Nanobody design against a DUF4157 domain-containing protein

The target was a DUF4157 domain-containing protein from Bacteroidales.

Target sequence: MIIKSRLIPDGICLNLFGTYWTRDKSWITDKVINHEKIHTAQQRELLFLPFYLLYLVEWCVKRCFYPSWTEAYYNISFEREAYRYGHDFQYLKRRKHYAWLRYLSDSKA

Starting nanobody, numbered sequentially rather than by an antibody scheme: QVQLVESGGGLVQAGGSLRLSCAASGSDSGPYIMGWYRQAPGKERELVAAINFLGMTKYADSVKGRFTISRDNAKNTVYLQMNSLKPEDTAVYYCNFELLDPFDPDKPLATYWGKGTPVTVSS

Here is the predicted structure of the unmutated complex.
């Protein structure tokens, strides 16, 4: 469900408990929705609130290892999974629980 | 301070392609939107395409399916691939960088503009 809100800065999409909050719906494509559905699966398996804490903790850790805000963001385990499979609209049908764990480290495939 | 350097504009025949580049130097971390605007003589500046720090994109209706915006995070460079160009695409194309304030949704922390790169599409 997509909720339009002026409280969200332009160009930002927040996934709050499986609802997507944005200021401008023109940013929200099918690929973006699929990416956010992967985050909803991550939230559900971590009981929602612990997901946000783990995300913040991992962000702080990754900022120690990556030179920019953007690089740290793309290397959060949850985001690595979501970007890896964001183009695959069938991924959620075969996704195993805690799939993001494979992306915690920088190990090569 | 962010400085924007545009390149890739020029003269092209209708139906042709151009790729515009916008390199951002001096940019720091933070949520942002980068994009391309254009202004034809006698017209208002209009949004062509934008990409945010999350990789989300949006396009003006007049360019959907023909233009593609992309970003190289390692180089802090945004590209606009313009295909199937029409004479009505003739304009000066401006790169834009907007640093977002997640705590003030109505005002960006900073806005920067390139000096513009002209694109002419001949029939």
């Amino acid at each position: 469900m997509i909720i339009k809100s002026r409280l969200i800065p332009d160009g930002i999409c927040l996934n709050l408990f499986g609802t997507y909050w944005t200021r401008d719906k023109s940013w929200i494509t099918d690929k973006v929705i699929n990416h956010e559905k992967i985050h909803t699966a991550q939230q559900r398996e971590l009981l929602f609130l612990p997901f946000y804490l783990l995300y913040l903790v991992e962000w702080c850790v990754k900022r120690c290892f990556y030179p920019s805000w953007t690089e740290a963001y793309y290397n959060i385990s949850f985001e690595r999974e979501a970007y890896r499979y964001g183009h695959d609209f069938q991924y959620l049908k075969r996704r195993k629980h805690y799939a993001w764990l494979r992306y915690l480290s920088d190990s090569k495939a | 301070q962010v400085q924007l350097v545009e390149s890739g504009g020029g003269l092209v025949q209708a139906g042709g392609s151009l790729r515009l580049s916008c390199a951002a130097s001096g940019s720091d971390s933070g949520p942002y939107i980068m994009g391309w605007y254009r202004q034809a003589p006698g017209k208002e500046r209009e949004l062509v395409a934008a990409i945010n720090f999350l990789g989300m994109t949006k396009y003006a209706d007049s360019v959907k399916g023909r233009f593609t915006i992309s970003r190289d995070n390692a180089k802090n460079t945004v590209y606009l691939q313009m295909n199937s160009l029409k004479p009505e695409d003739t304009a000066v194309y401006y790169c834009n960088f907007e640093l977002l304030d997640p705590f003030d949704p109505d005002k960006p922390l900073a806005t920067y503009w390139g000096k513009g790169t002209p694109v002419t599409v001949s029939s």

Every structure and every effect on binding described here came from computation, and none was measured.

1. Predicted result for L100R with P105Y: a setback. In the binder's CDR3, Leu100 had rested against target Ile12, while Pro105 lay on target Leu7 and Pro9 and made a backbone hydrogen bond to Arg23. The variant could not be placed reliably on the target. A charge and a bulky ring may have suited these small nonpolar contacts poorly, but their effects could not be separated.

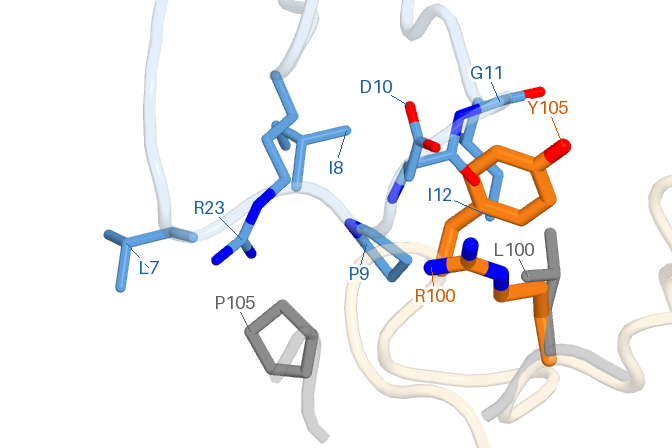
L100R and P105Y near target Leu7, Pro9, Ile12 and Arg23, with old side chains in gray, new ones in orange and target residues in blue. Only one of the repeated predictions is pictured each time, with dashes for its possible hydrogen bonds; the text follows the consensus of the predictions, so the two can differ.

2. Y32L with D106Q was a probable impairment. Binder Tyr32 in CDR1 had only grazed target Thr70, whereas Asp106 in CDR3 had formed a salt bridge with target Arg23. No dependable complex emerged. Neutral glutamine cannot keep that charge pairing, a plausible cause, although the tyrosine may also have supported its own loop.

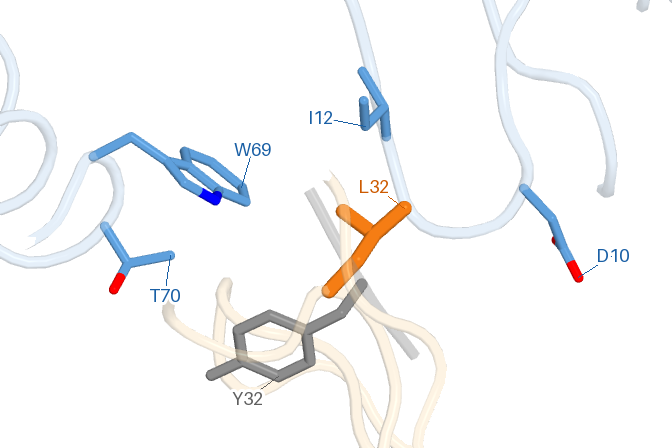
Y32L with target Asp10, Ile12, Trp69 and Thr70.

3. When M56P and L100T were introduced, binding was predicted to weaken. Binder Met56 in CDR2 had nestled against target Cys13, Trp27 and Val32, and Leu100 against Ile12. The new arrangement was uncertain. Both swaps reduced nonpolar reach and proline also restricted the backbone, so either could have been responsible.

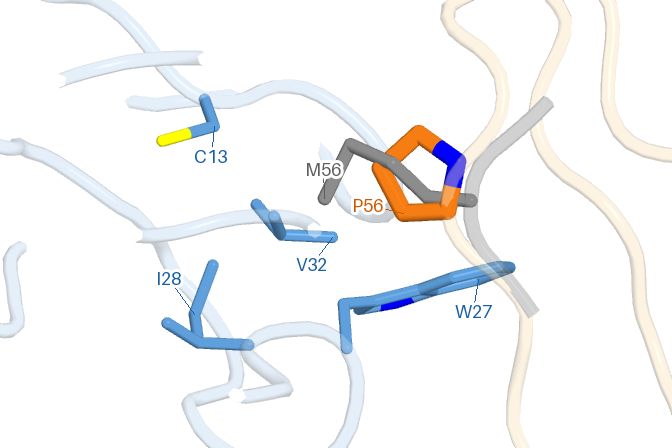
M56P with target Cys13, Trp27, Ile28 and Val32.

4. For the L54R variant, the modelled affinity declined. Leu54 in the binder's CDR2 had leaned on target Tyr73, with its backbone hydrogen-bonded to Tyr83. Arginine yielded no trustworthy pose in this sequence, so the contacts did not explain the result.

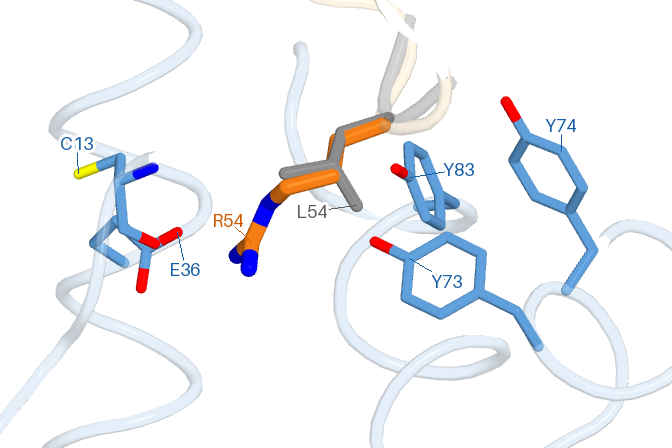
L54R with target Glu36, Tyr73, Tyr74 and Tyr83.

5. Bearing P31T, the binder was expected to hold the target less strongly. Its CDR1 proline had sat against target Trp69, and the threonine variant found no convincing placement. Proline rings fit well on aromatic faces, so a more polar, less rigid residue may have cost both contact and loop shape.

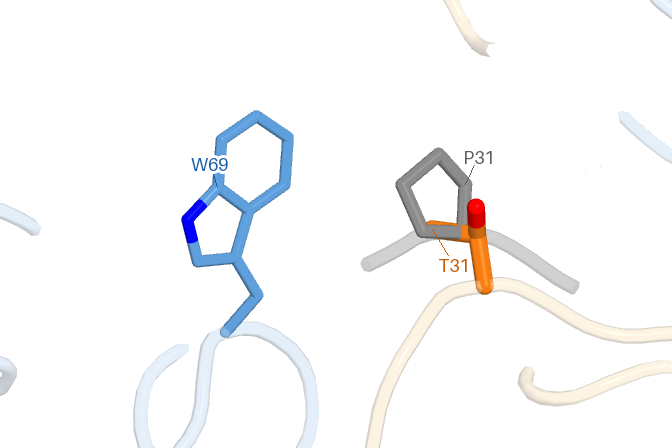
P31T with target Trp69.

6. The P105L variant, set against the parent sequence (still the starting design), was a weaker binder in the prediction. Whether the contacts with target Leu7, Pro9 and Arg23 survived was unclear, as the pose was unreliable. Leucine is also nonpolar, which suggested that proline's shape or backbone constraint mattered beyond hydrophobicity.

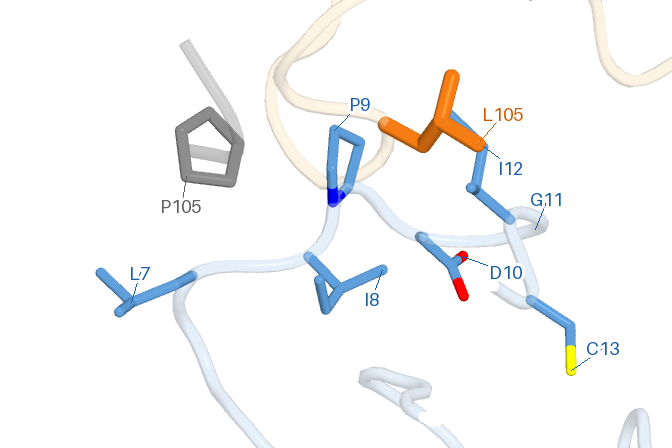
P105L with target Leu7, Ile8 and Pro9.

7. The computed verdict on P105D was a setback. Aspartate might in principle have paired with target Arg23, but no credible complex supported that. The swap probably put a charge beside nonpolar target Leu7 and Pro9 while loosening CDR3.

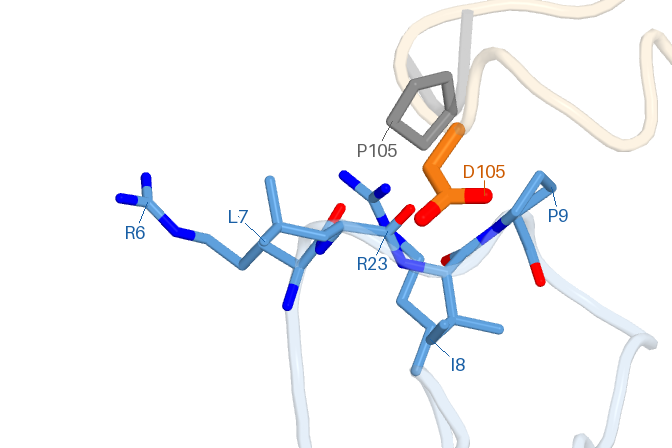
P105D with target Arg6, Leu7, Pro9 and Arg23.

8. K58P probably impaired binding. Lys58 in the binder's CDR2 had made a salt bridge with target Asp24 and lain along Ser26 and Trp27. The variant's position was unresolved, but proline offers neither the charge nor the length for those contacts and may have distorted the backbone.

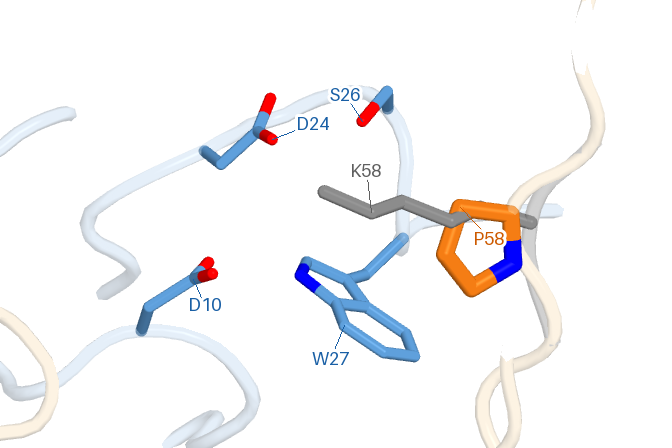
K58P with target Asp10, Asp24, Ser26 and Trp27.

9. With G30T and K58Y in the binder, predicted binding weakened. Gly30 in CDR1 had merely brushed target Trp69, while replacing Lys58 again removed the partner of target Asp24. The lost charge was a reasonable suspect, though two swaps and an uncertain pose left the cause open.

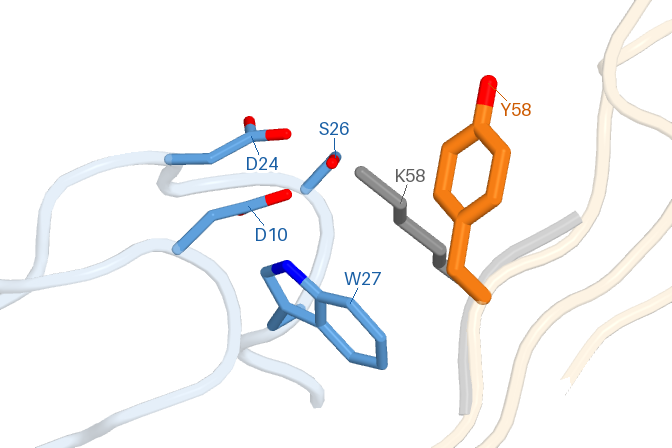
K58Y with target Asp10, Asp24, Ser26 and Trp27.

10. For L100I, the computed affinity improved. Leucine had contacted only target Ile12, whereas isoleucine reached Pro9 and Gly11 as well. The two are equal in size, so branching closer to the backbone apparently fitted this target loop better. This variant became the parent sequence.

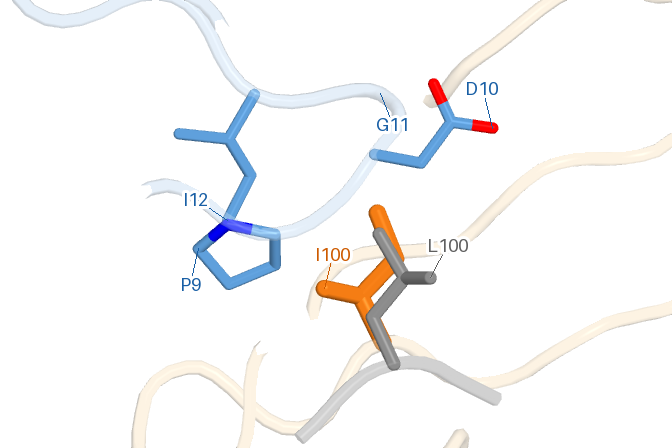
L100I with target Pro9, Asp10, Gly11 and Ile12.

11. Carrying D101N, the binder was predicted to bind with about the same strength. Both aspartate and asparagine at this CDR3 position hardly reached target Pro9, so the charge seemed to matter little here. The swap was not kept at this step.

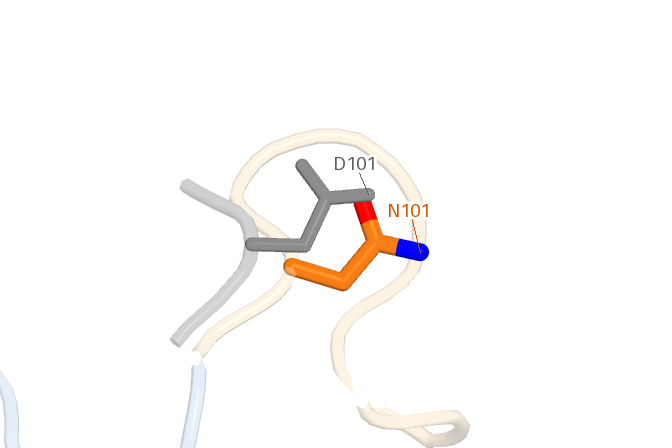
D101N, with no target residue close enough to be drawn.

12. Compared with the parent sequence, I100E was modelled as a far weaker binder. Ile100 had covered target Pro9, Gly11 and Ile12, and glutamate gave no reliable complex. Those residues offer no positive charge to offset stripping water from a carboxylate, which likely explained the large loss.

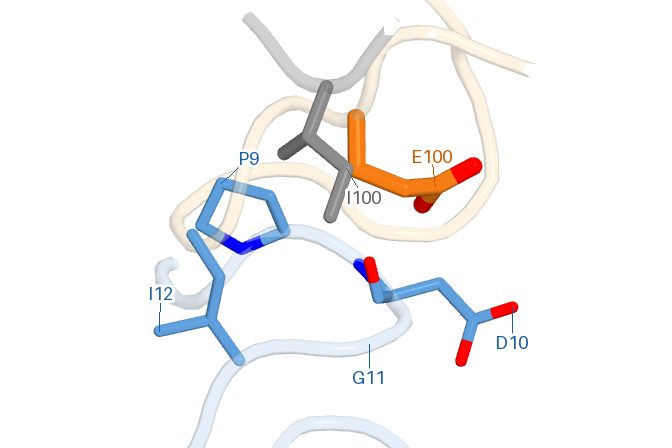
I100E with target Pro9, Asp10, Gly11 and Ile12.

13. Predicted result for G30F: a neutral change. The glycine had skimmed target Trp69, and the phenylalanine only skimmed Thr70. Binder Ser29 gained contact with target Ser68, but Met56 lost target Cys13 and Ile100 lost target Gly11. These shifts may have cancelled out, and the parent sequence stayed as it was.

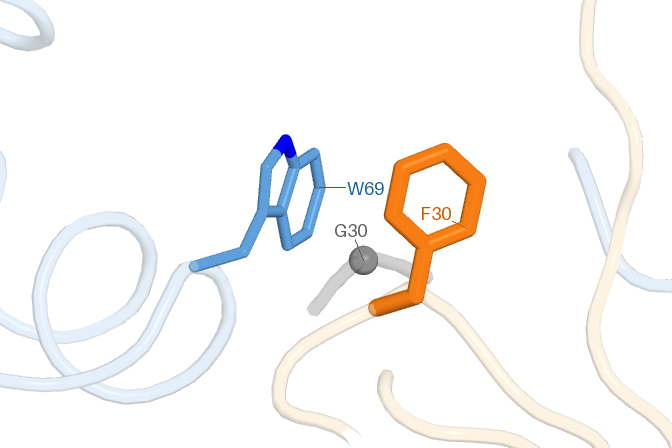
G30F with target Trp69.

14. G30Y with K58F amounted to a probable impairment. In this parent sequence, binder Lys58 bridged both Asp10 and Asp24 of the target and touched Trp27, while Gly30 remained peripheral. The variant had no settled pose. Since an aromatic at position 30 had just been tolerated, the lost salt bridges were the likelier cause, though neither swap was tested alone.

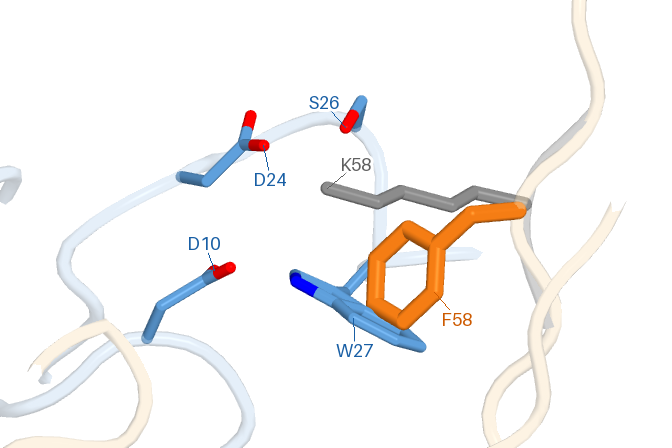
K58F with target Asp10, Asp24, Ser26 and Trp27.

15. Once E98L and I100L were introduced, binding was expected to weaken greatly. The second swap reverted the isoleucine that had covered target Pro9, Gly11 and Ile12, and no dependable pose remained. Binder Glu98 had made no steady target contact, but it may have helped organize CDR3. Its share of the loss was not isolated.

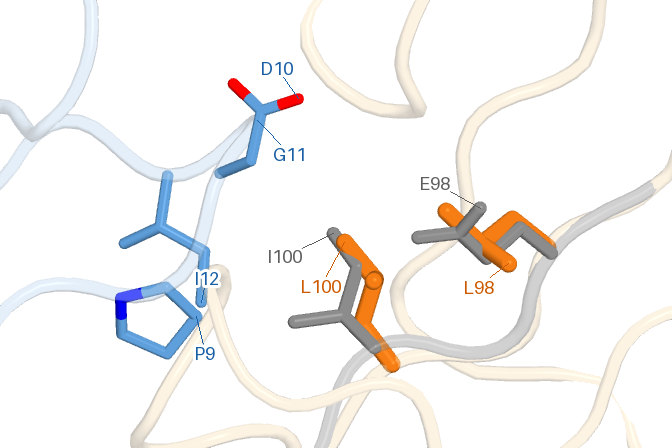
E98L and I100L with target Pro9, Asp10, Gly11 and Ile12.

16. For the P102L variant, predicted affinity rose. This CDR3 proline had scarcely met target Pro9, whereas leucine settled against Ile12, which binder Phe53 and Ile100 also contacted. The longer side chain plausibly extended that hydrophobic cluster. P102L joined L100I in the parent sequence.

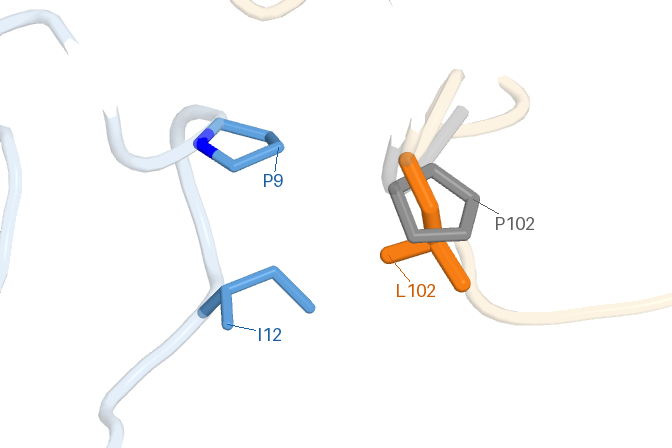
P102L with target Pro9 and Ile12.

17. Bearing L54R and D101N, the binder was computed to bind far more strongly. Arg54 kept the contact with target Tyr73 and the backbone hydrogen bond to Tyr83, and added a salt bridge with Glu36 and a backbone hydrogen bond to Tyr74. Asn101 still only grazed target Pro9. Elsewhere, binder Asp28 gained a backbone-to-backbone hydrogen bond with target Trp69 and contact with Thr70, and binder Phe53 reached target Tyr73. The salt bridge was an attractive explanation, yet L54R alone had been unfavorable in step 4 and D101N alone neutral in step 11. Arginine may have needed the CDR3 swaps already adopted, Asn101, or both. The pair was carried forward.

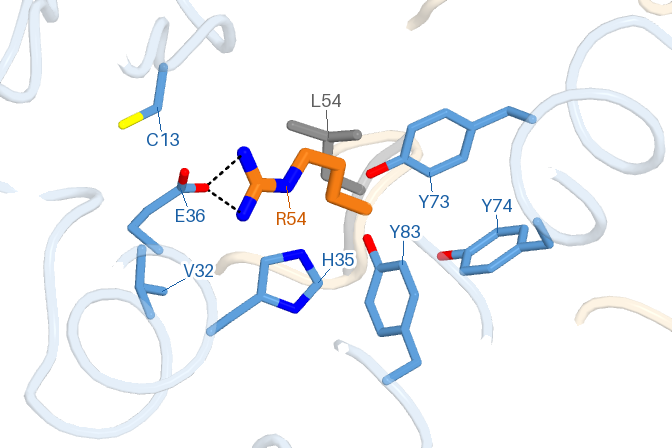
L54R with target His35, Glu36, Tyr73, Tyr74 and Tyr83.

18. Set against the new parent sequence, F53L was a weaker predicted binder. Phe53 in CDR2 had spanned target Ile12, Trp69 and Tyr73. Leucine kept Trp69 and the backbone hydrogen bond to Tyr74 and picked up Thr70, but lost Ile12 and Tyr73. Binder Asp28 also lost its hydrogen bond to target Ser68 and its packing against Thr70, and Arg54 its backbone bond to target Tyr74. The broad ring seemed necessary to reach the target's loop and helix at once.

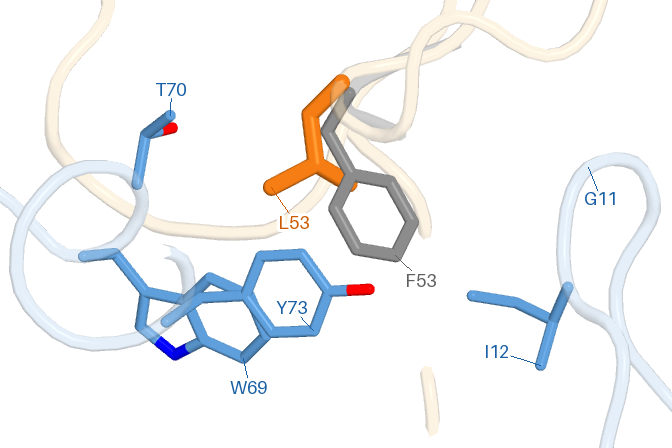
F53L with target Ile12, Trp69, Thr70 and Tyr73.

19. The computed verdict on P105E was a large setback. Binder Pro105 had by then lain across target Leu7, Ile8 and Pro9, its backbone still bonded to Arg23. Glutamate left the binder without a reliable placement. As with the other replacements here, losing the compact, rigid ring was the likely problem, perhaps worsened by the charge.

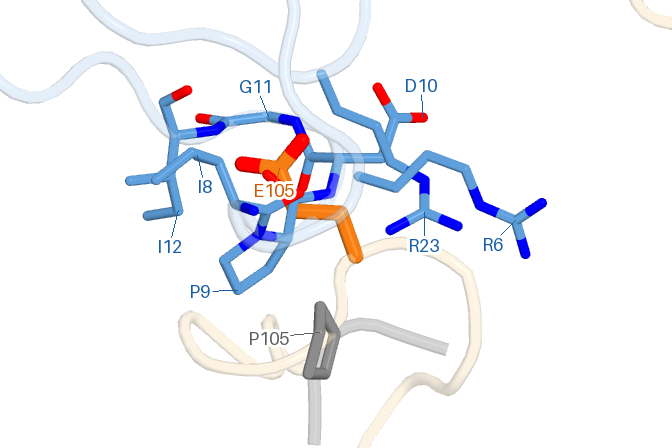
P105E with target Arg6, Ile8, Pro9 and Arg23.

The best design overall came from step 17. It carried L54R, L100I, D101N and P102L, had a confidently modelled interface, and was predicted to bind far better than the start.

Final sequence: QVQLVESGGGLVQAGGSLRLSCAASGSDSGPYIMGWYRQAPGKERELVAAINFRGMTKYADSVKGRFTISRDNAKNTVYLQMNSLKPEDTAVYYCNFELINLFDPDKPLATYWGKGTPVTVSS

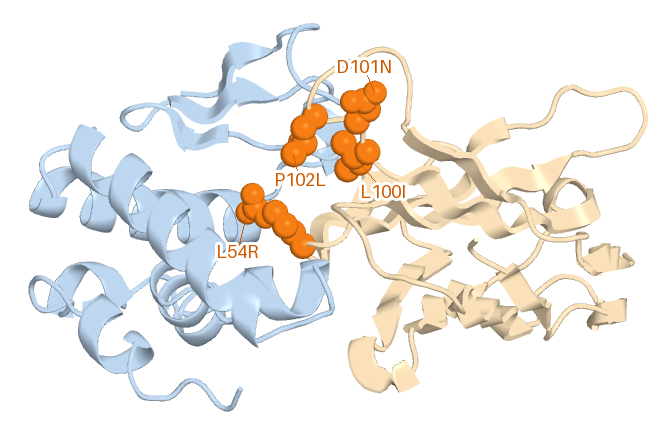
The whole final complex, with the target in pale blue, the binder in pale orange and the side chains that differ from the start as orange spheres.

In CDR3, the predictions favored nonpolar side chains against the target loop from Leu7 to Ile12: isoleucine at 100, leucine at 102 and proline at 105, with Asp106 alongside to pair with target Arg23. In CDR2, they favored an aromatic ring at 53, lysine at 58 for target Asp10 and Asp24, and arginine at 54 for target Glu36, the last only in company with the CDR3 swaps. Binder Ile33, Ala50, Asn52 and Met56 surrounded target Trp27, though none was tested alone. In CDR1, proline was preferred at 31 against target Trp69, and Asp28 hydrogen-bonded to the target from Ser68 to Thr70.

The predictions argued against replacing binder Pro31, Lys58 or Pro105, shrinking Phe53, or putting a charged or polar residue at 100. Changes to Tyr32, Met56, Glu98 and Asp106 also fared poorly, but only paired swaps tested them, so that warning was less certain.